# Designing a minibinder for a Hymenobacter DUF3630 family protein

Target, a DUF3630 family protein from Hymenobacter: MQIDFIEPWAAVGGEQASIEEELRRELSSDNALYGINLRALGRRVDCDDVLFETLSENVNFRLALVHLTWSGMAELRLWPSTKLFANTEEFVTQMLMDAQGYNS

Starting binder: SLVKKVKEEIKRKVEEELKKKGPGNVLEARHLFGQVAREVLEKYEDELSEEDIKEIHEHNSREFHKYLASQQ

Backbone model:
Amino acid sequence: MQIDFIEPWAAVGGEQASIEEELRRELSSDNALYGINLRALGRRVDCDDVLFETLSENVNFRLALVHLTWSGMAELRLWPSTKLFANTEEFVTQMLMDAQGYNS
Amino acid sequence: SLVKKVKEEIKRKVEEELKKKGPGNVLEARHLFGQVAREVLEKYEDELSEEDIKEIHEHNSREFHKYLASQQ
């Protein structure tokens, strides 16, 4: 999957593995993403939001925006917080809103 | 308010750890902010609403990114 990120979103670089490992550490069995195979695609440079794609065909979303806490351990309640997108077009709408707010 | 007290406790503990250990690298600092927030939130979990927890996490993320910018 290819997304042309615009600021404040950027493609993940050499930190992809550390981001994916951190997500695994933060997910409790109560989280909607628990047990789902995910690959990091992008991150915001101004906060800890990360965009993941699902590698599984048997789920009803293609992308997840996750607010990582970087605690290195399973989070409380519904954290890390997650927003799901059915397709890239839904995320692009979010990214354009984020870019507009960032430049304000 | 309790949210304000929690934010202040996180900030104080982060500052204490930064003084003891020094800044470390970016990843170490990122983990420090996250670990402190998680520990403090656990102490007050039963007294905080979901909206409170969201505000605290978002504030902590902003504080880390301010810290990161100050190191550049």

All structures and binding outcomes here are computed predictions, and none has been measured.

## Along the target's T69 to W79 stretch

What does N25S/H57R do to the starting binder, our first baseline?

Prediction: The modelled interaction gets weaker. Binder loop position 25 has no steady contact either way. In helix 3, R57 keeps the histidine's packing on target T69 and W79 and adds a salt bridge to E75, but binder L48 and I53 lose their contacts with target R77.

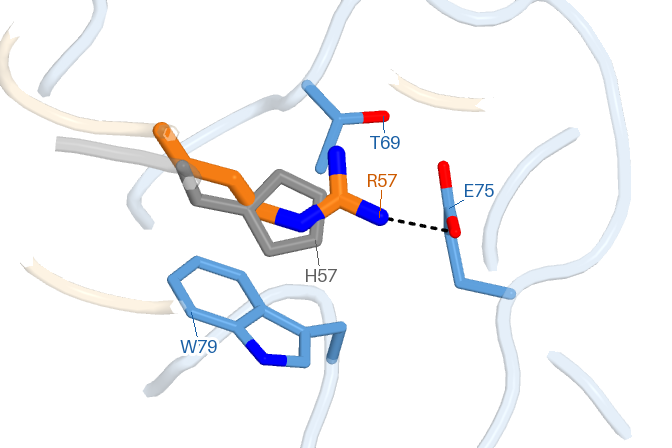
H57R beside target T69, E75 and W79, with the old side chain gray, the new one orange and target residues blue. The close-ups each come from a single predicted structure, whose polar contacts are dashed; only those that persist from model to model count as bonds in the text.

How does Q35T/R38N, in binder helix 2, compare?

Prediction: It is a much poorer predicted binder. T35 trades packing on target S71 for a hydrogen bond to its backbone. The short, neutral N38 loses arginine's salt bridge to target E75, hydrogen bond to the A74 backbone and packing on L76, which probably outweighs that gain.

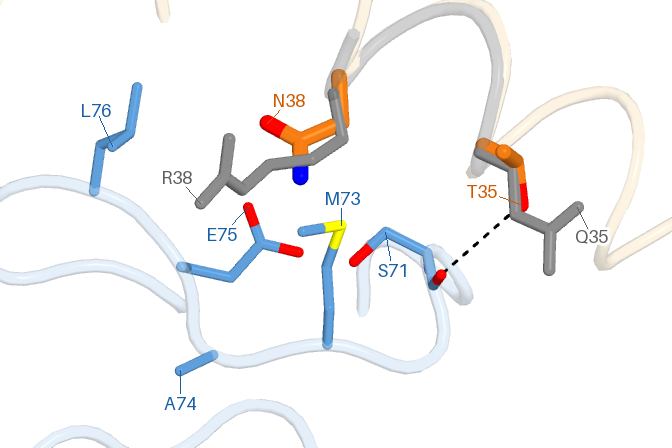
Q35T/R38N near target S71, M73, A74, E75 and L76.

What about H57R alone?

Prediction: This replacement is predicted to impair binding. The salt bridge to target E75 forms again, but binder E45 and L48 lose their backbone hydrogen bonds to target R77. The longer side chain may unsettle this loop.

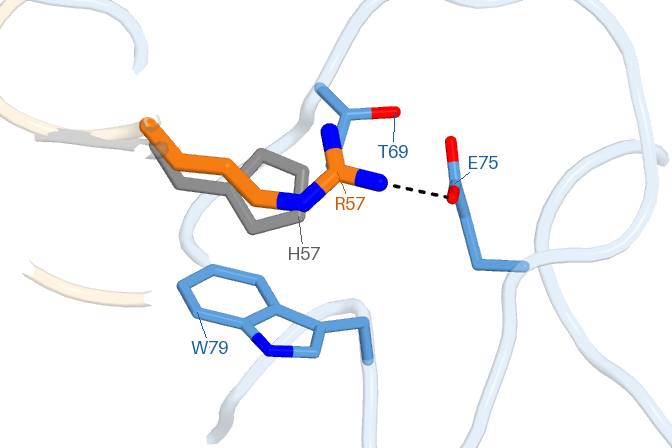
H57R with target T69, E75 and W79.

How does R38Q/S49K/K54M fare?

Prediction: The candidate is far less likely to bind, by the model. Binder loop position 49 still only grazes target R77, and M54 in helix 3 still rests on target W79. Q38 retains only target S71 and M73, making the lost E75 and A74 bonds the likeliest cause.

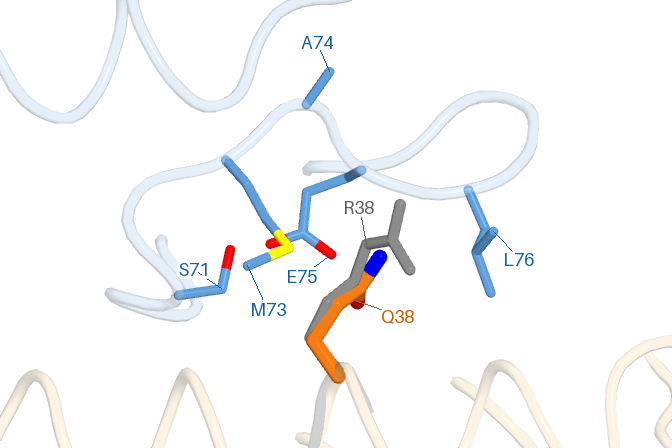
R38Q near target S71, M73, A74, E75 and L76.

## Around target L76 and R77

What follows from L27I/E45R, both in helix 2?

Prediction: The modelled interaction gets much weaker. The branched I27 gives up leucine's packing on target W70. R45 stays against target L76, but the backbone hydrogen bonds from binder positions 45 and 48 to target R77 disappear. Either replacement could be responsible.

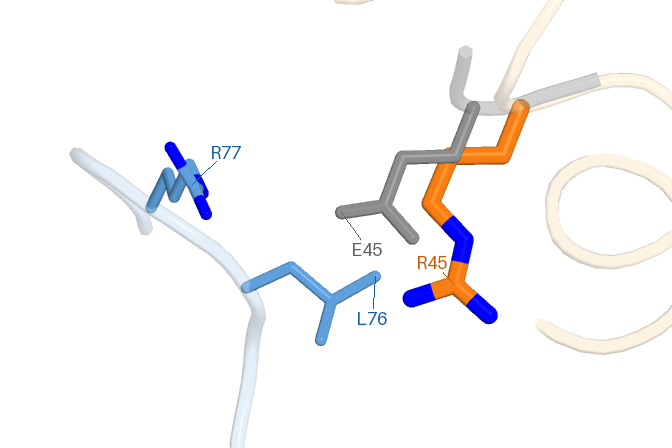
E45R beside target L76 and R77.

And E42H/E45K, in the same helix?

Prediction: The pair is predicted to be harmful. Binder position 42 remains marginal, while K45 loses the hydrogen bond to target R77 and most contact with L76. A positive side chain may be unwelcome near that arginine.

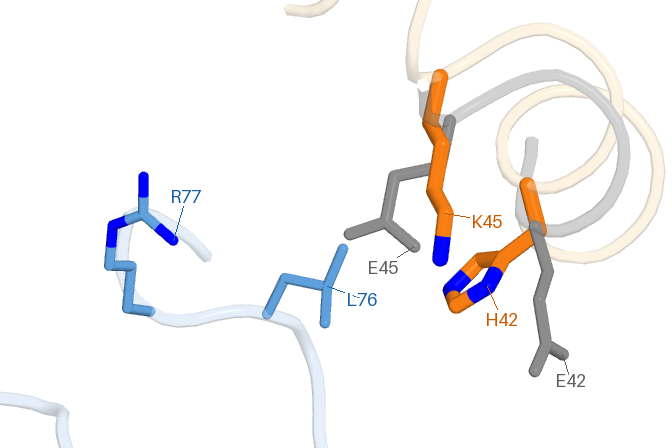
E42H/E45K near target L76 and R77.

What happens with E45F/H65E?

Prediction: It is predicted to impair binding severely. F45 keeps the backbone hydrogen bond and packs on target L76 and R77. In helix 3, E65 loses histidine's packing on target D46 and C47 and its hydrogen bond to D48. A carboxylate facing two aspartates is the likelier problem.

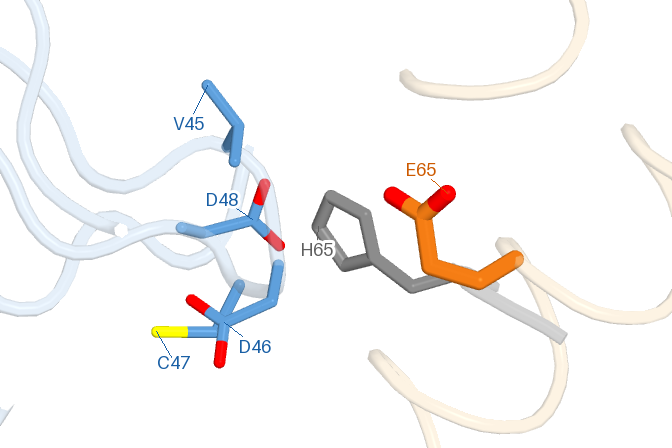
H65E beside target V45, D46, C47 and D48.

## The target's E22 helix and nearby loops

How does H31Y/R62F compare with the baseline?

Prediction: It is a better predicted binder and becomes the baseline. In helix 2, H31 packed on target W70 and hydrogen-bonded to its backbone. The longer Y31 instead hydrogen-bonds to target E22 and R25, with its ring against E22, W70, S71 and G72. Position 62 in helix 3 has no steady contact before or after, so tyrosine probably matters more, though it is not tested alone.

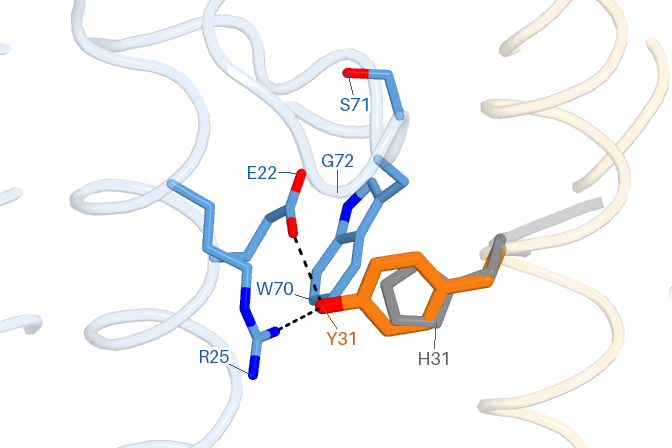
H31Y among target E22, R25, W70, S71 and G72.

What does E42V/H65K do?

Prediction: The candidate is much less likely to bind, by the model. V42 loses only a faint contact with target L76. K65 packs on target D46 but loses C47 and D48, and binder S61 loses its hydrogen bond to the D48 backbone. Histidine's shape and hydrogen bonding seem to matter more here than positive charge.

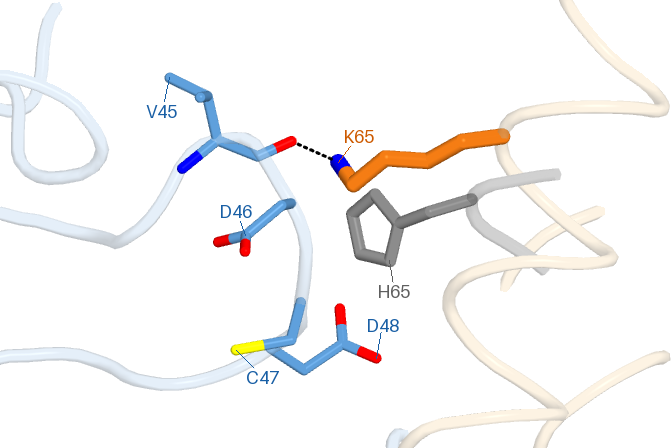
H65K beside target V45, D46, C47 and D48.

What is the effect of Q35K/R38Y/K54L?

Prediction: The modelled interaction is far weaker. K35 and L54 preserve packing on target S71 and W79, respectively. Y38 keeps the hydrogen bond to target A74 and touches E75, but an uncharged ring cannot form the salt bridge, a plausible reason for the decline.

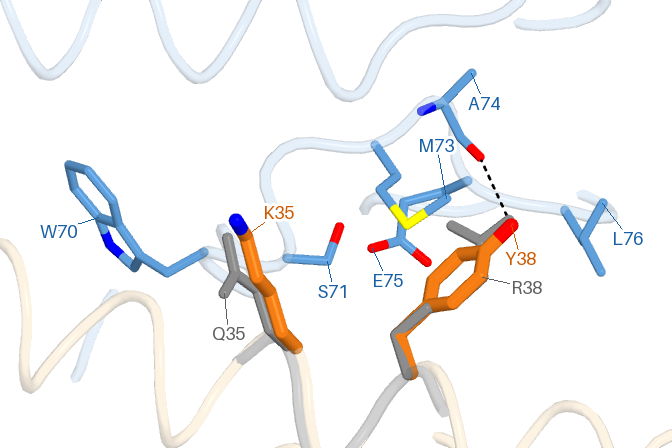
Q35K/R38Y near target W70, S71, M73, A74, E75 and L76.

## Binder helix 3 and its surroundings

How does K54Y fare alone?

Prediction: It is predicted to be harmful. Tyrosine keeps lysine's packing on target W79 and also reaches H67, so the contacts do not explain the result.

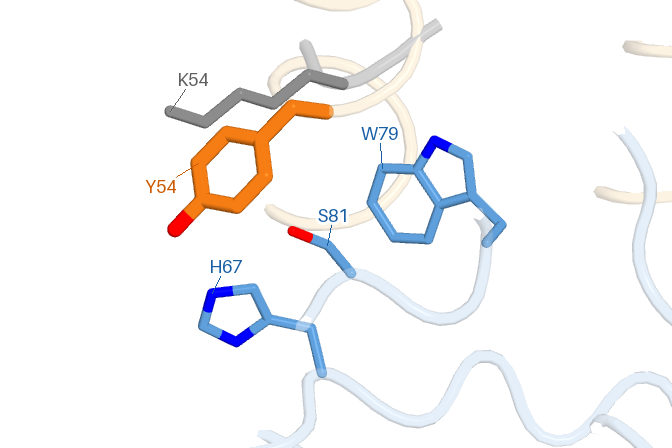
K54Y with target H67, W79 and S81.

What about E42D/L68I/A69K?

Prediction: This set is predicted to improve binding and joins the baseline. D42 loses a faint contact with target L76, and helix 3 positions 68 and 69 have no steady contact before or after. Binder S61 gains packing on target D48 while Y31 loses target S71. Neither the cause nor the responsible replacement is clear.

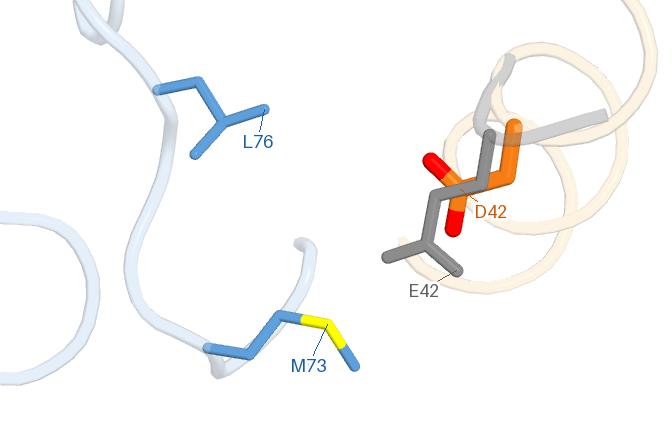
E42D near target M73 and L76.

## Around target W70 and W79

What follows from L27D/R30M/R38K in helix 2?

Prediction: The result is a far poorer predicted binder. D27 loses leucine's packing on target S18 and W70, while M30 stays on W70. K38 keeps the hydrogen bond to target A74 but, despite its charge, loses the E75 salt bridge. Arginine's longer, forked tip may be needed, although the loss at 27 could also contribute.

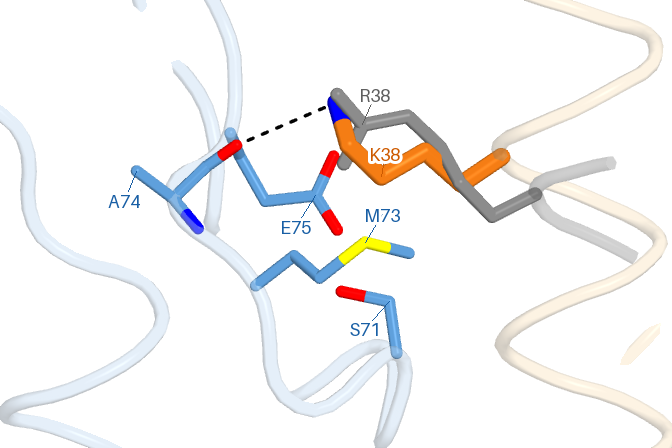
R38K near target S71, M73, A74 and E75.

How does Y31V/H57L compare?

Prediction: It is predicted to impair binding greatly. The small V31 loses the hydrogen bonds to target E22 and R25 and only brushes W70. L57 holds target W79 but loses T69. Both losses may count.

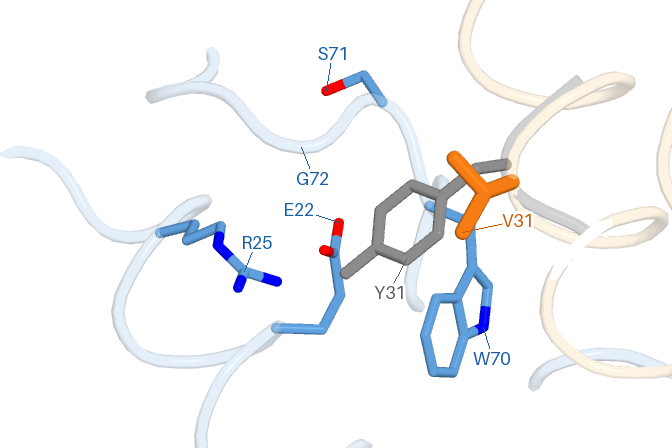
Y31V among target E22, R25, W70, S71 and G72.

What happens with L27Q/H57F/F62K?

Prediction: The modelled interaction weakens. Q27 keeps target W70 but loses S18, F57 preserves packing on target T69 and W79, and K62, like the phenylalanine, makes only faint contact near target D46. These small shifts single out no cause.

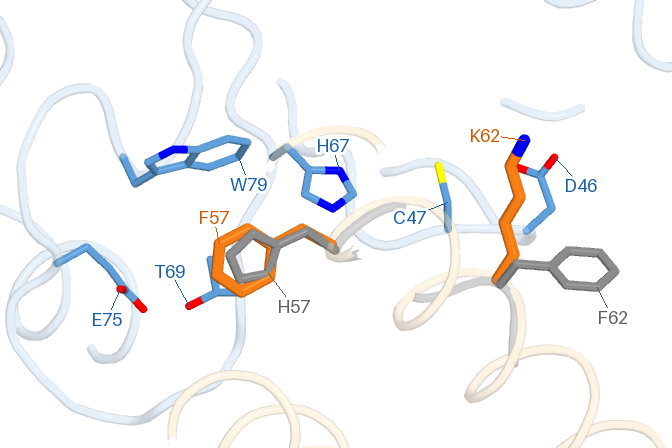
H57F/F62K with target D46, C47, H67, T69, E75 and W79.

What does K54Y do on the current baseline?

Prediction: It is again a poorer predicted binder. The ring now packs on target W79 and S81, while binder S61 loses a hydrogen bond to target D48 and L27 loses target S18. Other contacts form, so the reason remains uncertain.

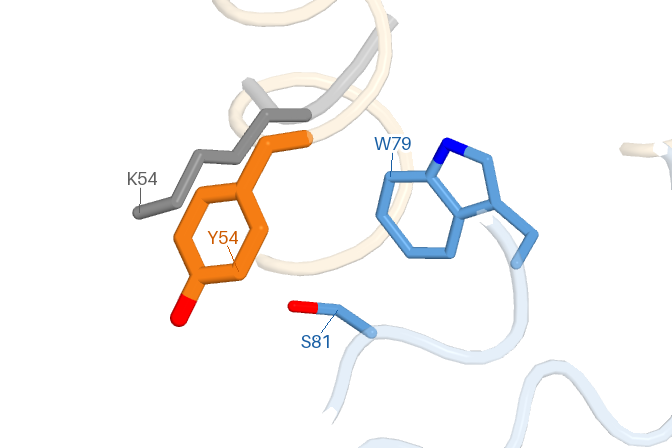
K54Y beside target W79 and S81.

And L27R/K54T?

Prediction: This candidate is less likely to bind, by the model. T54 still packs on target W79. R27 abandons target S18 and W70 and sits near target R25, where like charges probably repel. Binder H65 also loses hydrogen bonds to the backbone of target V45 and C47.

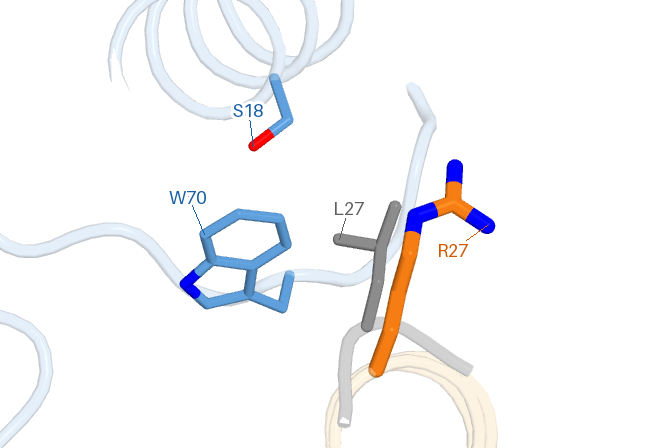
L27R near target S18 and W70.

What is the effect of E58Y in helix 3?

Prediction: The modelled interaction gets stronger, and the replacement is kept. E58 only grazed target H67, whereas tyrosine packs on H67 and D49 and hydrogen-bonds to D49. Binder S61 and F62 also gain packing on target C47 and D46, respectively. A neutral ring with a hydroxyl plausibly suits this acidic patch better than a carboxylate.

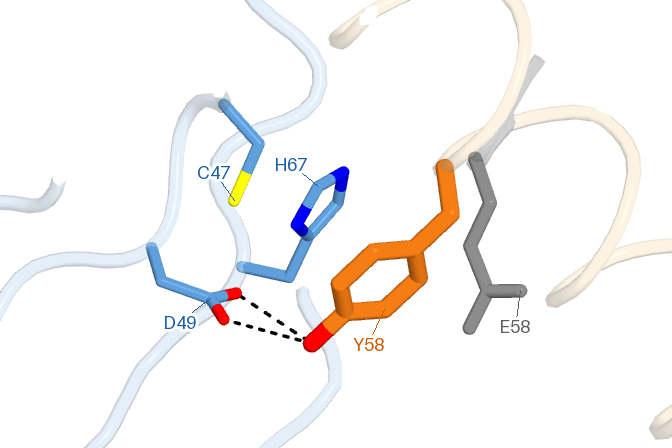
E58Y with target C47, D49 and H67.

## The whole interface

The best design carries H31Y/E42D/E58Y/R62F/L68I/A69K. It is a far better predicted binder than the start, with a confidently modelled interface.

Its sequence: SLVKKVKEEIKRKVEEELKKKGPGNVLEARYLFGQVAREVLDKYEDELSEEDIKEIHYHNSFEFHKYIKSQQ

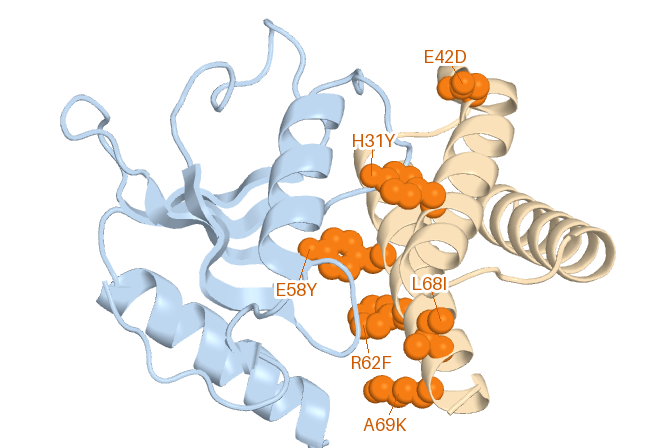
The final complex, with the target pale blue, the binder pale orange and side chains that differ from the start as orange spheres.

The predictions favor tyrosine at binder positions 31 and 58, where a ring can pack while its hydroxyl reaches target E22 and R25, or D49. They favor arginine at 38 for target E75 and A74, histidine at 65 for the target's V45 to D48 loop, leucine at 27 against target W70, and H57 and K54 against target W79. Binder E45, L48 and E50 hold target R77 through backbone hydrogen bonds and a salt bridge.

They argue against giving up the salt bridge at binder position 38, placing glutamate or lysine at 65, adding positive charge at 27, 45 or 57, or putting tyrosine at 54. Only H57R, K54Y and E58Y are tested alone, so the other preferences are inferred from grouped replacements. An extra contact, even a salt bridge, does not guarantee stronger predicted binding.